Engineer: The target is the disulphide bond corrector protein DsbC from Terriglobus, with this sequence: MRKVLAALAVLLISTAGATAQRPGSVQWSASVKPSAHAGEYVVELHADVESGWHVYSAKQAPGGPLPLVIRVEQGAPFSLDGAITGSNPIQHHDASFNLDTEYFTGTFLLDVPVKSTTQGPGDVPLAVRFQMCSDTTCMPPRTIHLVAKVNAS

The starting nanobody is: EVQLVESGGGLVQAGDSLRLSCTASGRTDDIFTMAWFRQAPGKEREFVSVIQLFSGFTDYADSVRGRFSISADSAKNTVYLQMNSLKPEDTAVYYCAVILWTRGRYYRDVNAYAHWGQGTQVTVSS

Co-folded model of the target and the binder:
Amino acid sequence: MRKVLAALAVLLISTAGATAQRPGSVQWSASVKPSAHAGEYVVELHADVESGWHVYSAKQAPGGPLPLVIRVEQGAPFSLDGAITGSNPIQHHDASFNLDTEYFTGTFLLDVPVKSTTQGPGDVPLAVRFQMCSDTTCMPPRTIHLVAKVNAS
Amino acid sequence: EVQLVESGGGLVQAGDSLRLSCTASGRTDDIFTMAWFRQAPGKEREFVSVIQLFSGFTDYADSVRGRFSISADSAKNTVYLQMNSLKPEDTAVYYCAVILWTRGRYYRDVNAYAHWGQGTQVTVSS
Repeated sequence: MRKVLAALAVLLISTAGATAQRPGSVQWSASVKPSAHAGEYVVELHADVESGWHVYSAKQAPGGPLPLVIRVEQGAPFSLDGAITGSNPIQHHDASFNLDTEYFTGTFLLDVPVKSTTQGPGDVPLAVRFQMCSDTTCMPPRTIHLVAKVNAS
Repeated sequence: EVQLVESGGGLVQAGDSLRLSCTASGRTDDIFTMAWFRQAPGKEREFVSVIQLFSGFTDYADSVRGRFSISADSAKNTVYLQMNSLKPEDTAVYYCAVILWTRGRYYRDVNAYAHWGQGTQVTVSS
């Protein structure tokens, strides 16, 4: 007398449709526009934002997503020389933050005026601090580092 | 997973000061917002003050503005609430709470906060 009770527990395996968001991505590059004056240059930042995500502009109300910040890094003979311009951001009232926000989607460009103290060629090292969100999640702010090359004339 | 530990509560007299602390541990690099809420007996949990660690942005409920001050030590993942000129109406359990970047929401909305401390009692006698 030995009855082996094989209890087949049918485990309901919910296939994990993991709702965890993938980190969003944005591809940045930098180039220098032609200049008529030695020592004065415009660095063009190019960004391609992953579909479904947006990158906040430099103008953000406090209390919500962080603004875009662009700096010329120390240790090179270049500095910012005016306001950053470029593509027009989308304006949006965000009910989740209870704030008006401005952001970019898709491909966008920013024009960063820089001045050289040597008036010669060289590398312009830039730091770009940005924050991106999708409809459902945000990433922490990130800083990337780019180099724009000013060519000899 | 974020854990929050409050301290600094107690029994004080009207007009006294107290300083509350809240220390976050665990996955603290995802924290967007740290806030204080309070709940008096028989009342709903209400917003007191907020700080956003990356920007330094702060805000206060009107009932405490000018008397309470929030600050942070980001290296220690710690937020402080300095409570001056305490009134009997400030008697409550004070809760620390956080919003993570993944759930970025309006900081006055109690439902925006996914992680809460256990609370610390503040009692102000007349």

Analyst: All structures and effects of sequence changes here are inferred from a model's predictions, not measured.

Engineer: Numbering sequentially along each chain, what does Y107F in the binder's CDR3 do?

Analyst: The mutant is predicted to bind more weakly. Y107 only grazes target G63, and with phenylalanine the model cannot place the binder reliably. Only a hydroxyl is removed, and that faint contact doesn't explain the loss. The starting sequence remains the working design.

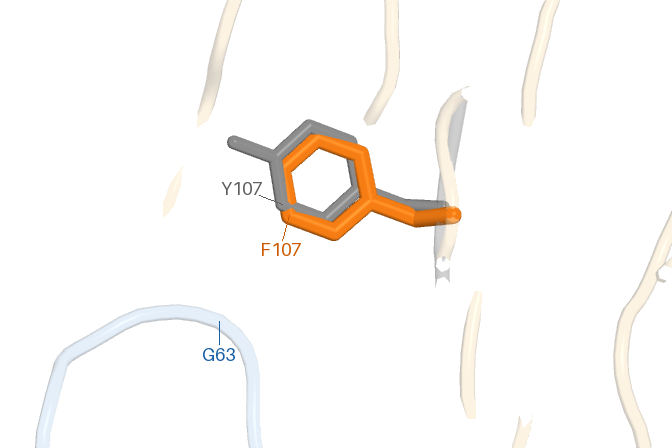
Binder change Y107F beside target G63, with the old side chain gray, the new one orange and target residues blue. In every panel, a dashed line is a polar contact in that particular model; the text counts only contacts that most of the models share.

Engineer: What about T102G, also in CDR3?

Analyst: Computed binding goes down. T102 makes a backbone hydrogen bond to target T137, while the mutant has no dependable binding position. Glycine keeps the backbone groups but is much more flexible, so threonine may help hold the loop in shape for that bond.

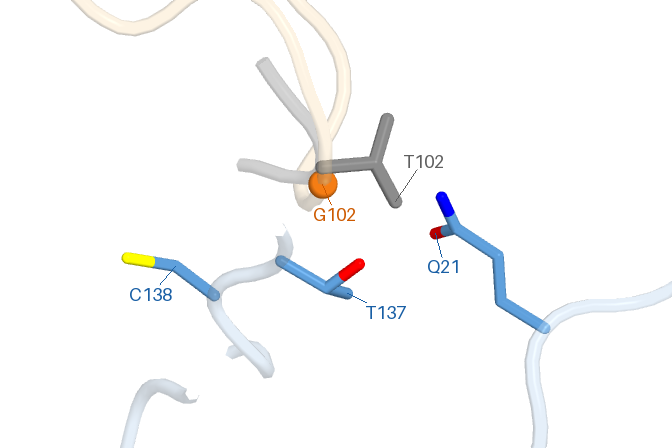
T102G with target Q21, T137 and C138.

Engineer: And its neighbor, with W101I?

Analyst: That is computed to be unfavorable. W101 lies against target L66, Q131, P140 and P141, and with isoleucine the model finds no clear arrangement. Isoleucine is hydrophobic too, but probably too small to replace a broad ring system across this leucine and proline surface.

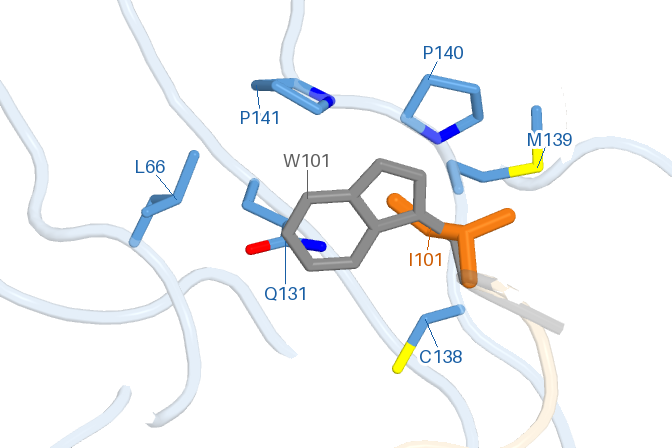
W101I with target L66, Q131 and C138 through P141.

Engineer: In CDR2, how does F57N fare?

Analyst: It is far less likely to bind, by the model. F57 rests on target P62 and G63, where a proline ring and exposed glycine backbone suit a flat aromatic face. Small, polar asparagine presumably cannot cover them, and the binder's placement becomes uncertain.

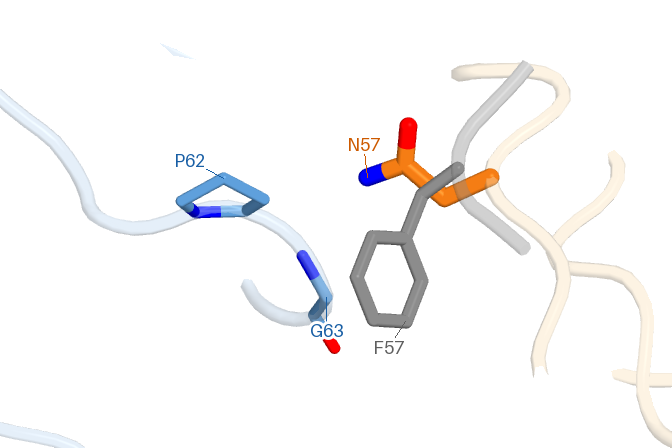
F57N with target P62 and G63.

Engineer: What happens with F32L in CDR1?

Analyst: The modelled interaction gets weaker. F32 contacts target G64 and F97, whereas the leucine mutant has no well-defined fit. Leucine's branched shape may sit poorly there, though the contacts don't establish why. The working design is still the starting one.

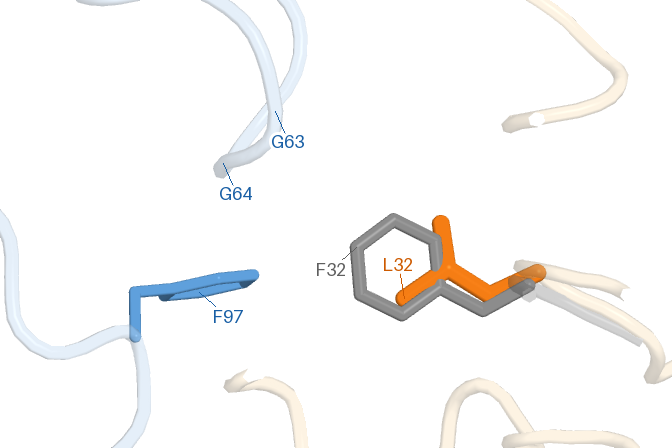
F32L with target G63, G64 and F97.

Engineer: Take T33N/Y107W, pairing changes in CDR1 and CDR3.

Analyst: This mutant is predicted to bind more tightly and becomes the working design. Binder position 33 has no consistent target contact as either residue. Where Y107 skimmed target G63, W107 settles against both G63 and L99. The larger ring's reach is a plausible cause, but the changes come together, so neither can take the credit alone.

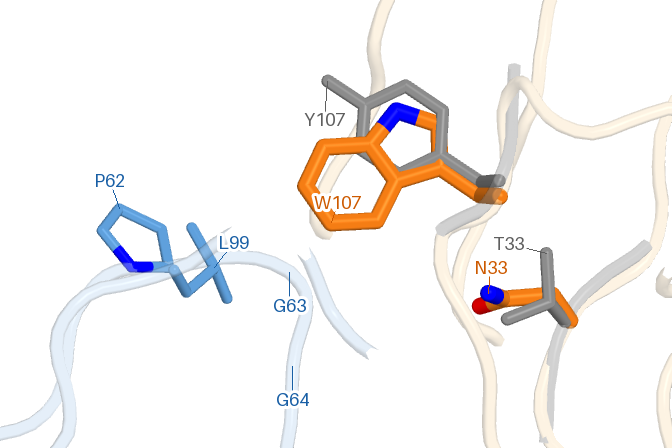
T33N/Y107W with target P62, G63, G64 and L99.

Engineer: On that background, what does R105N in CDR3 do?

Analyst: Computed binding falls, so R105 stays. Arginine and asparagine both just brush target S96 and F97, but contacts disappear elsewhere: binder F32 with target G64, binder W107 with target L99, and binder T102's backbone hydrogen bond to target T137. Arginine may therefore support the way the loops sit.

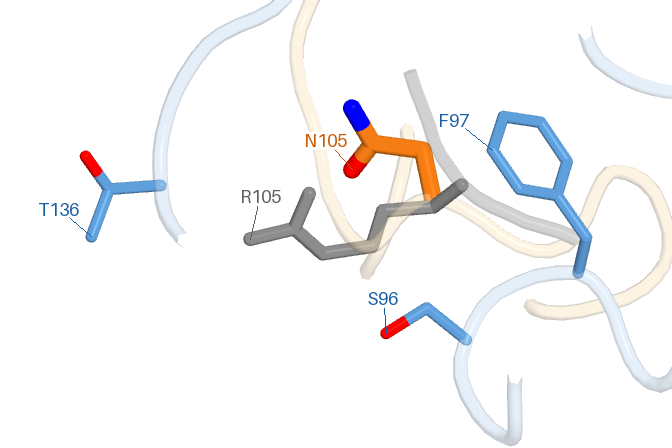
R105N with target S96, F97 and T136.

Engineer: How about Q52A in CDR2?

Analyst: The modelled interaction gets much weaker. In the working design, Q52 hydrogen-bonds to the backbone of target G64. Alanine has neither the reach nor the amide for that, and no reliable complex emerges. The bond probably helps anchor the binder to this glycine-rich loop.

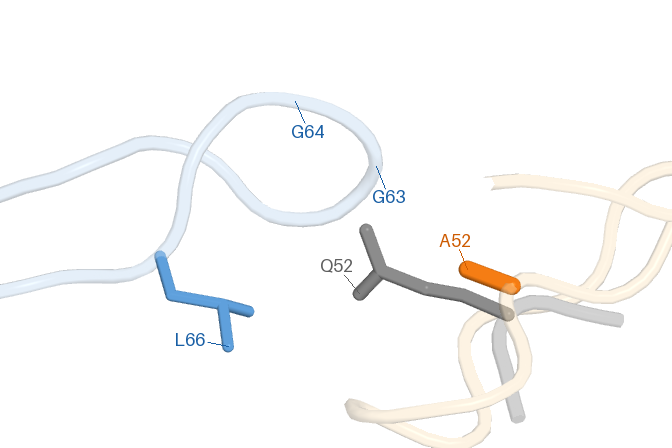
Q52A with target G63, G64 and L66.

Engineer: Back at binder position 57, what about F57M?

Analyst: It is computed to be strongly unfavorable. The phenyl ring's contact with target P62 and G63 gives way to an uncertain placement. Since hydrophobic methionine fares badly as well as polar asparagine, the site seems to need a flat, rigid ring.

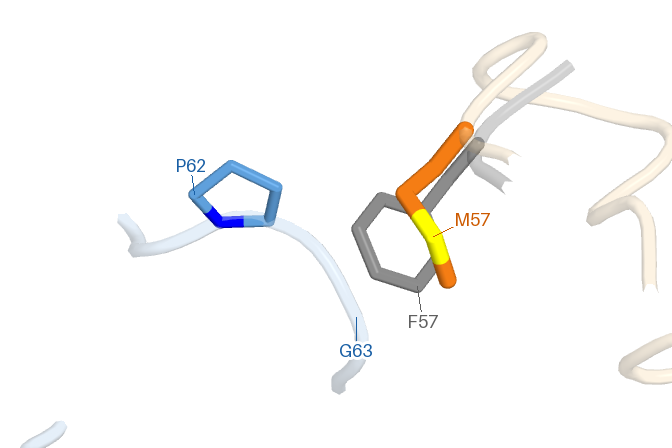
F57M with target P62 and G63.

Engineer: What comes of Y106H in CDR3?

Analyst: The mutant is more likely to bind, by the model, and H106 joins the working design. Like tyrosine, histidine lies against target F97 and N98 and keeps a backbone-to-backbone hydrogen bond with S96. A smaller polar ring is apparently enough, but the unchanged contacts don't account for the gain.

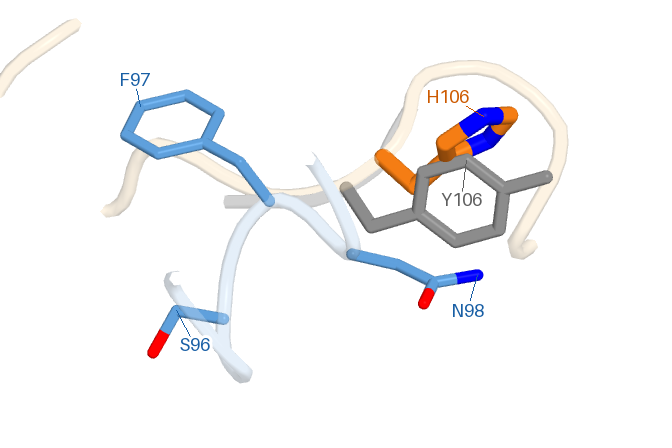
Y106H with target S96, F97 and N98.

Engineer: And S55Y in CDR2?

Analyst: Computed binding drops sharply, so serine stays. S55 makes only glancing contact with target L66, and with tyrosine the model cannot settle on a complex. The bulky ring may crowd the target or disturb CDR2.

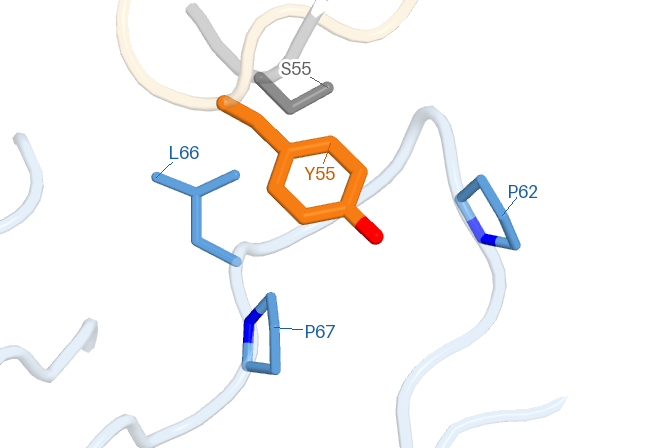
S55Y with target P62, L66 and P67.

Engineer: Next door, what does F54H do?

Analyst: The modelled interaction gets stronger, and the change is carried forward. Histidine keeps phenylalanine's contacts with target L66 and P141. Meanwhile, binder W101 leaves target L66 and gains a backbone-to-backbone hydrogen bond with target C138. The smaller ring may let CDR3 sit differently while still covering the same patch.

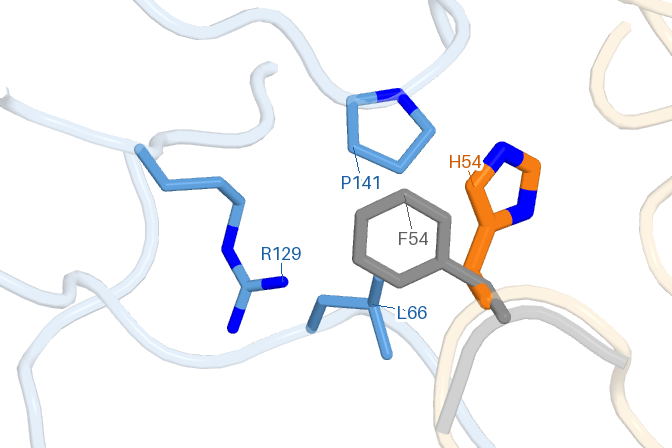
F54H with target L66, R129 and P141.

Engineer: How does G104F in CDR3 turn out?

Analyst: It is predicted to bind far more weakly and is dropped. G104 lightly touches target S96 and F97. Phenylalanine presses against target G64, P65 and F97, but binder F32 loses its contacts with G63, G64 and F97. The added side chain seems to displace existing contacts.

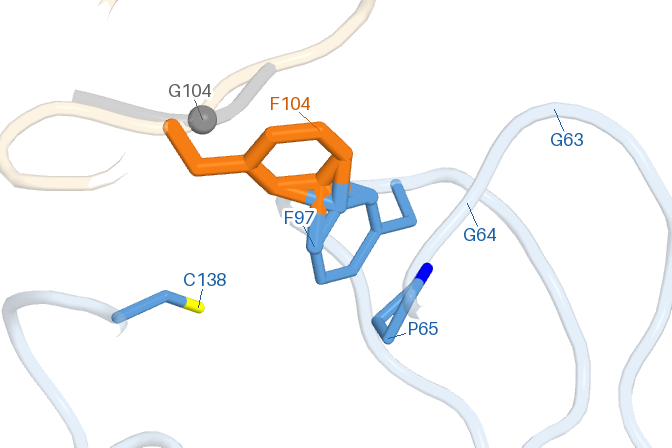
G104F with target G63, G64, P65, F97 and C138.

Engineer: Returning to CDR1, what about F32Q?

Analyst: Computed binding goes up, and Q32 enters the working design. F32 contacts target G63, G64 and F97, while glutamine keeps only F97. However, binder Q52 gains a hydrogen bond to the backbone of target G63, and binder W101 gains contact with target L66 and F97.

Slender glutamine may make room for these neighbors. Size alone is unlikely to explain it, since leucine is unfavorable, though on a different background.

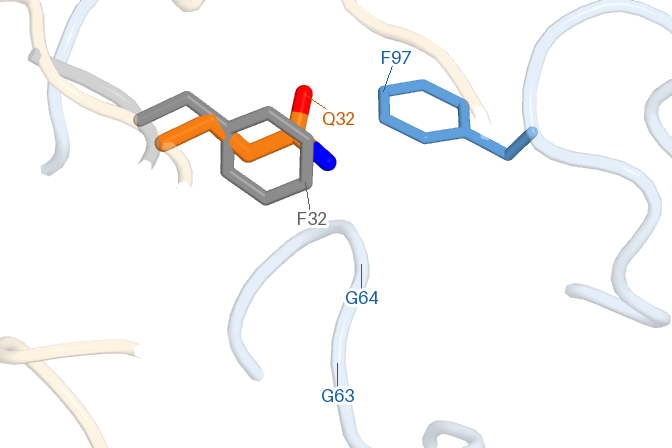
F32Q with target G63, G64 and F97.

Engineer: And G104Q in CDR3?

Analyst: That mutant is less likely to bind, by the model, so glycine stays. Where glycine skims target S96 and F97, glutamine contacts F97, T137 and C138 and hydrogen-bonds to the backbone of S134, T136 and T137. Yet binder W101 loses target F97, binder R105 loses target S96, and binder T102 loses its bond to target T137. As with phenylalanine, the new contacts appear to cost more than they bring.

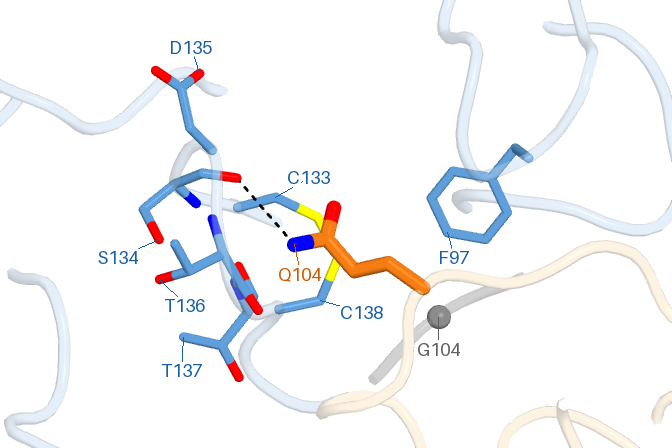
G104Q with target F97 and C133 through C138.

Engineer: Which design comes out best overall?

Analyst: It is F32Q/T33N/F54H/Y106H/Y107W, which has a confidently modelled interface and is predicted to bind far more tightly than the start. Its sequence is: EVQLVESGGGLVQAGDSLRLSCTASGRTDDIQNMAWFRQAPGKEREFVSVIQLHSGFTDYADSVRGRFSISADSAKNTVYLQMNSLKPEDTAVYYCAVILWTRGRHWRDVNAYAHWGQGTQVTVSS

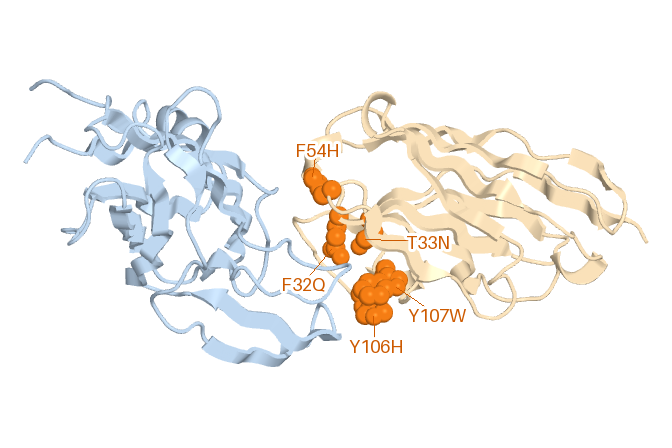
The whole final complex, with the target pale blue, the binder pale orange and side chains that differ from the start as orange spheres.

Engineer: What does this target want from a binder?

Analyst: The predictions favor rings against its mostly looped surface, supported by hydrogen bonds to its backbone. Binder W101 supplies a broad ring spanning target G64 to L66, F97, Q131, C138, P140 and P141. Binder F57 covers target P62 and G63, and W107, gained together with N33, reaches target G63 and L99. Smaller histidine rings suit binder position 54, against target L66 and P141, and position 106, against target F97 and N98.

For hydrogen bonds, they favor binder Q52's amide at target G63 and G64, with backbone links from binder W101, T102 and H106 to target C138, T137 and S96, respectively. They also favor glutamine at binder position 32, beside target F97, and arginine at 105, beside target S96.

They disfavor losing the ring at binder position 57 or 101, shortening Q52, T102 or R105, and using leucine at 32 or phenylalanine at 107. Binder S55 and G104 appear best kept small: extra contacts need not improve predicted binding when they disrupt those already in place.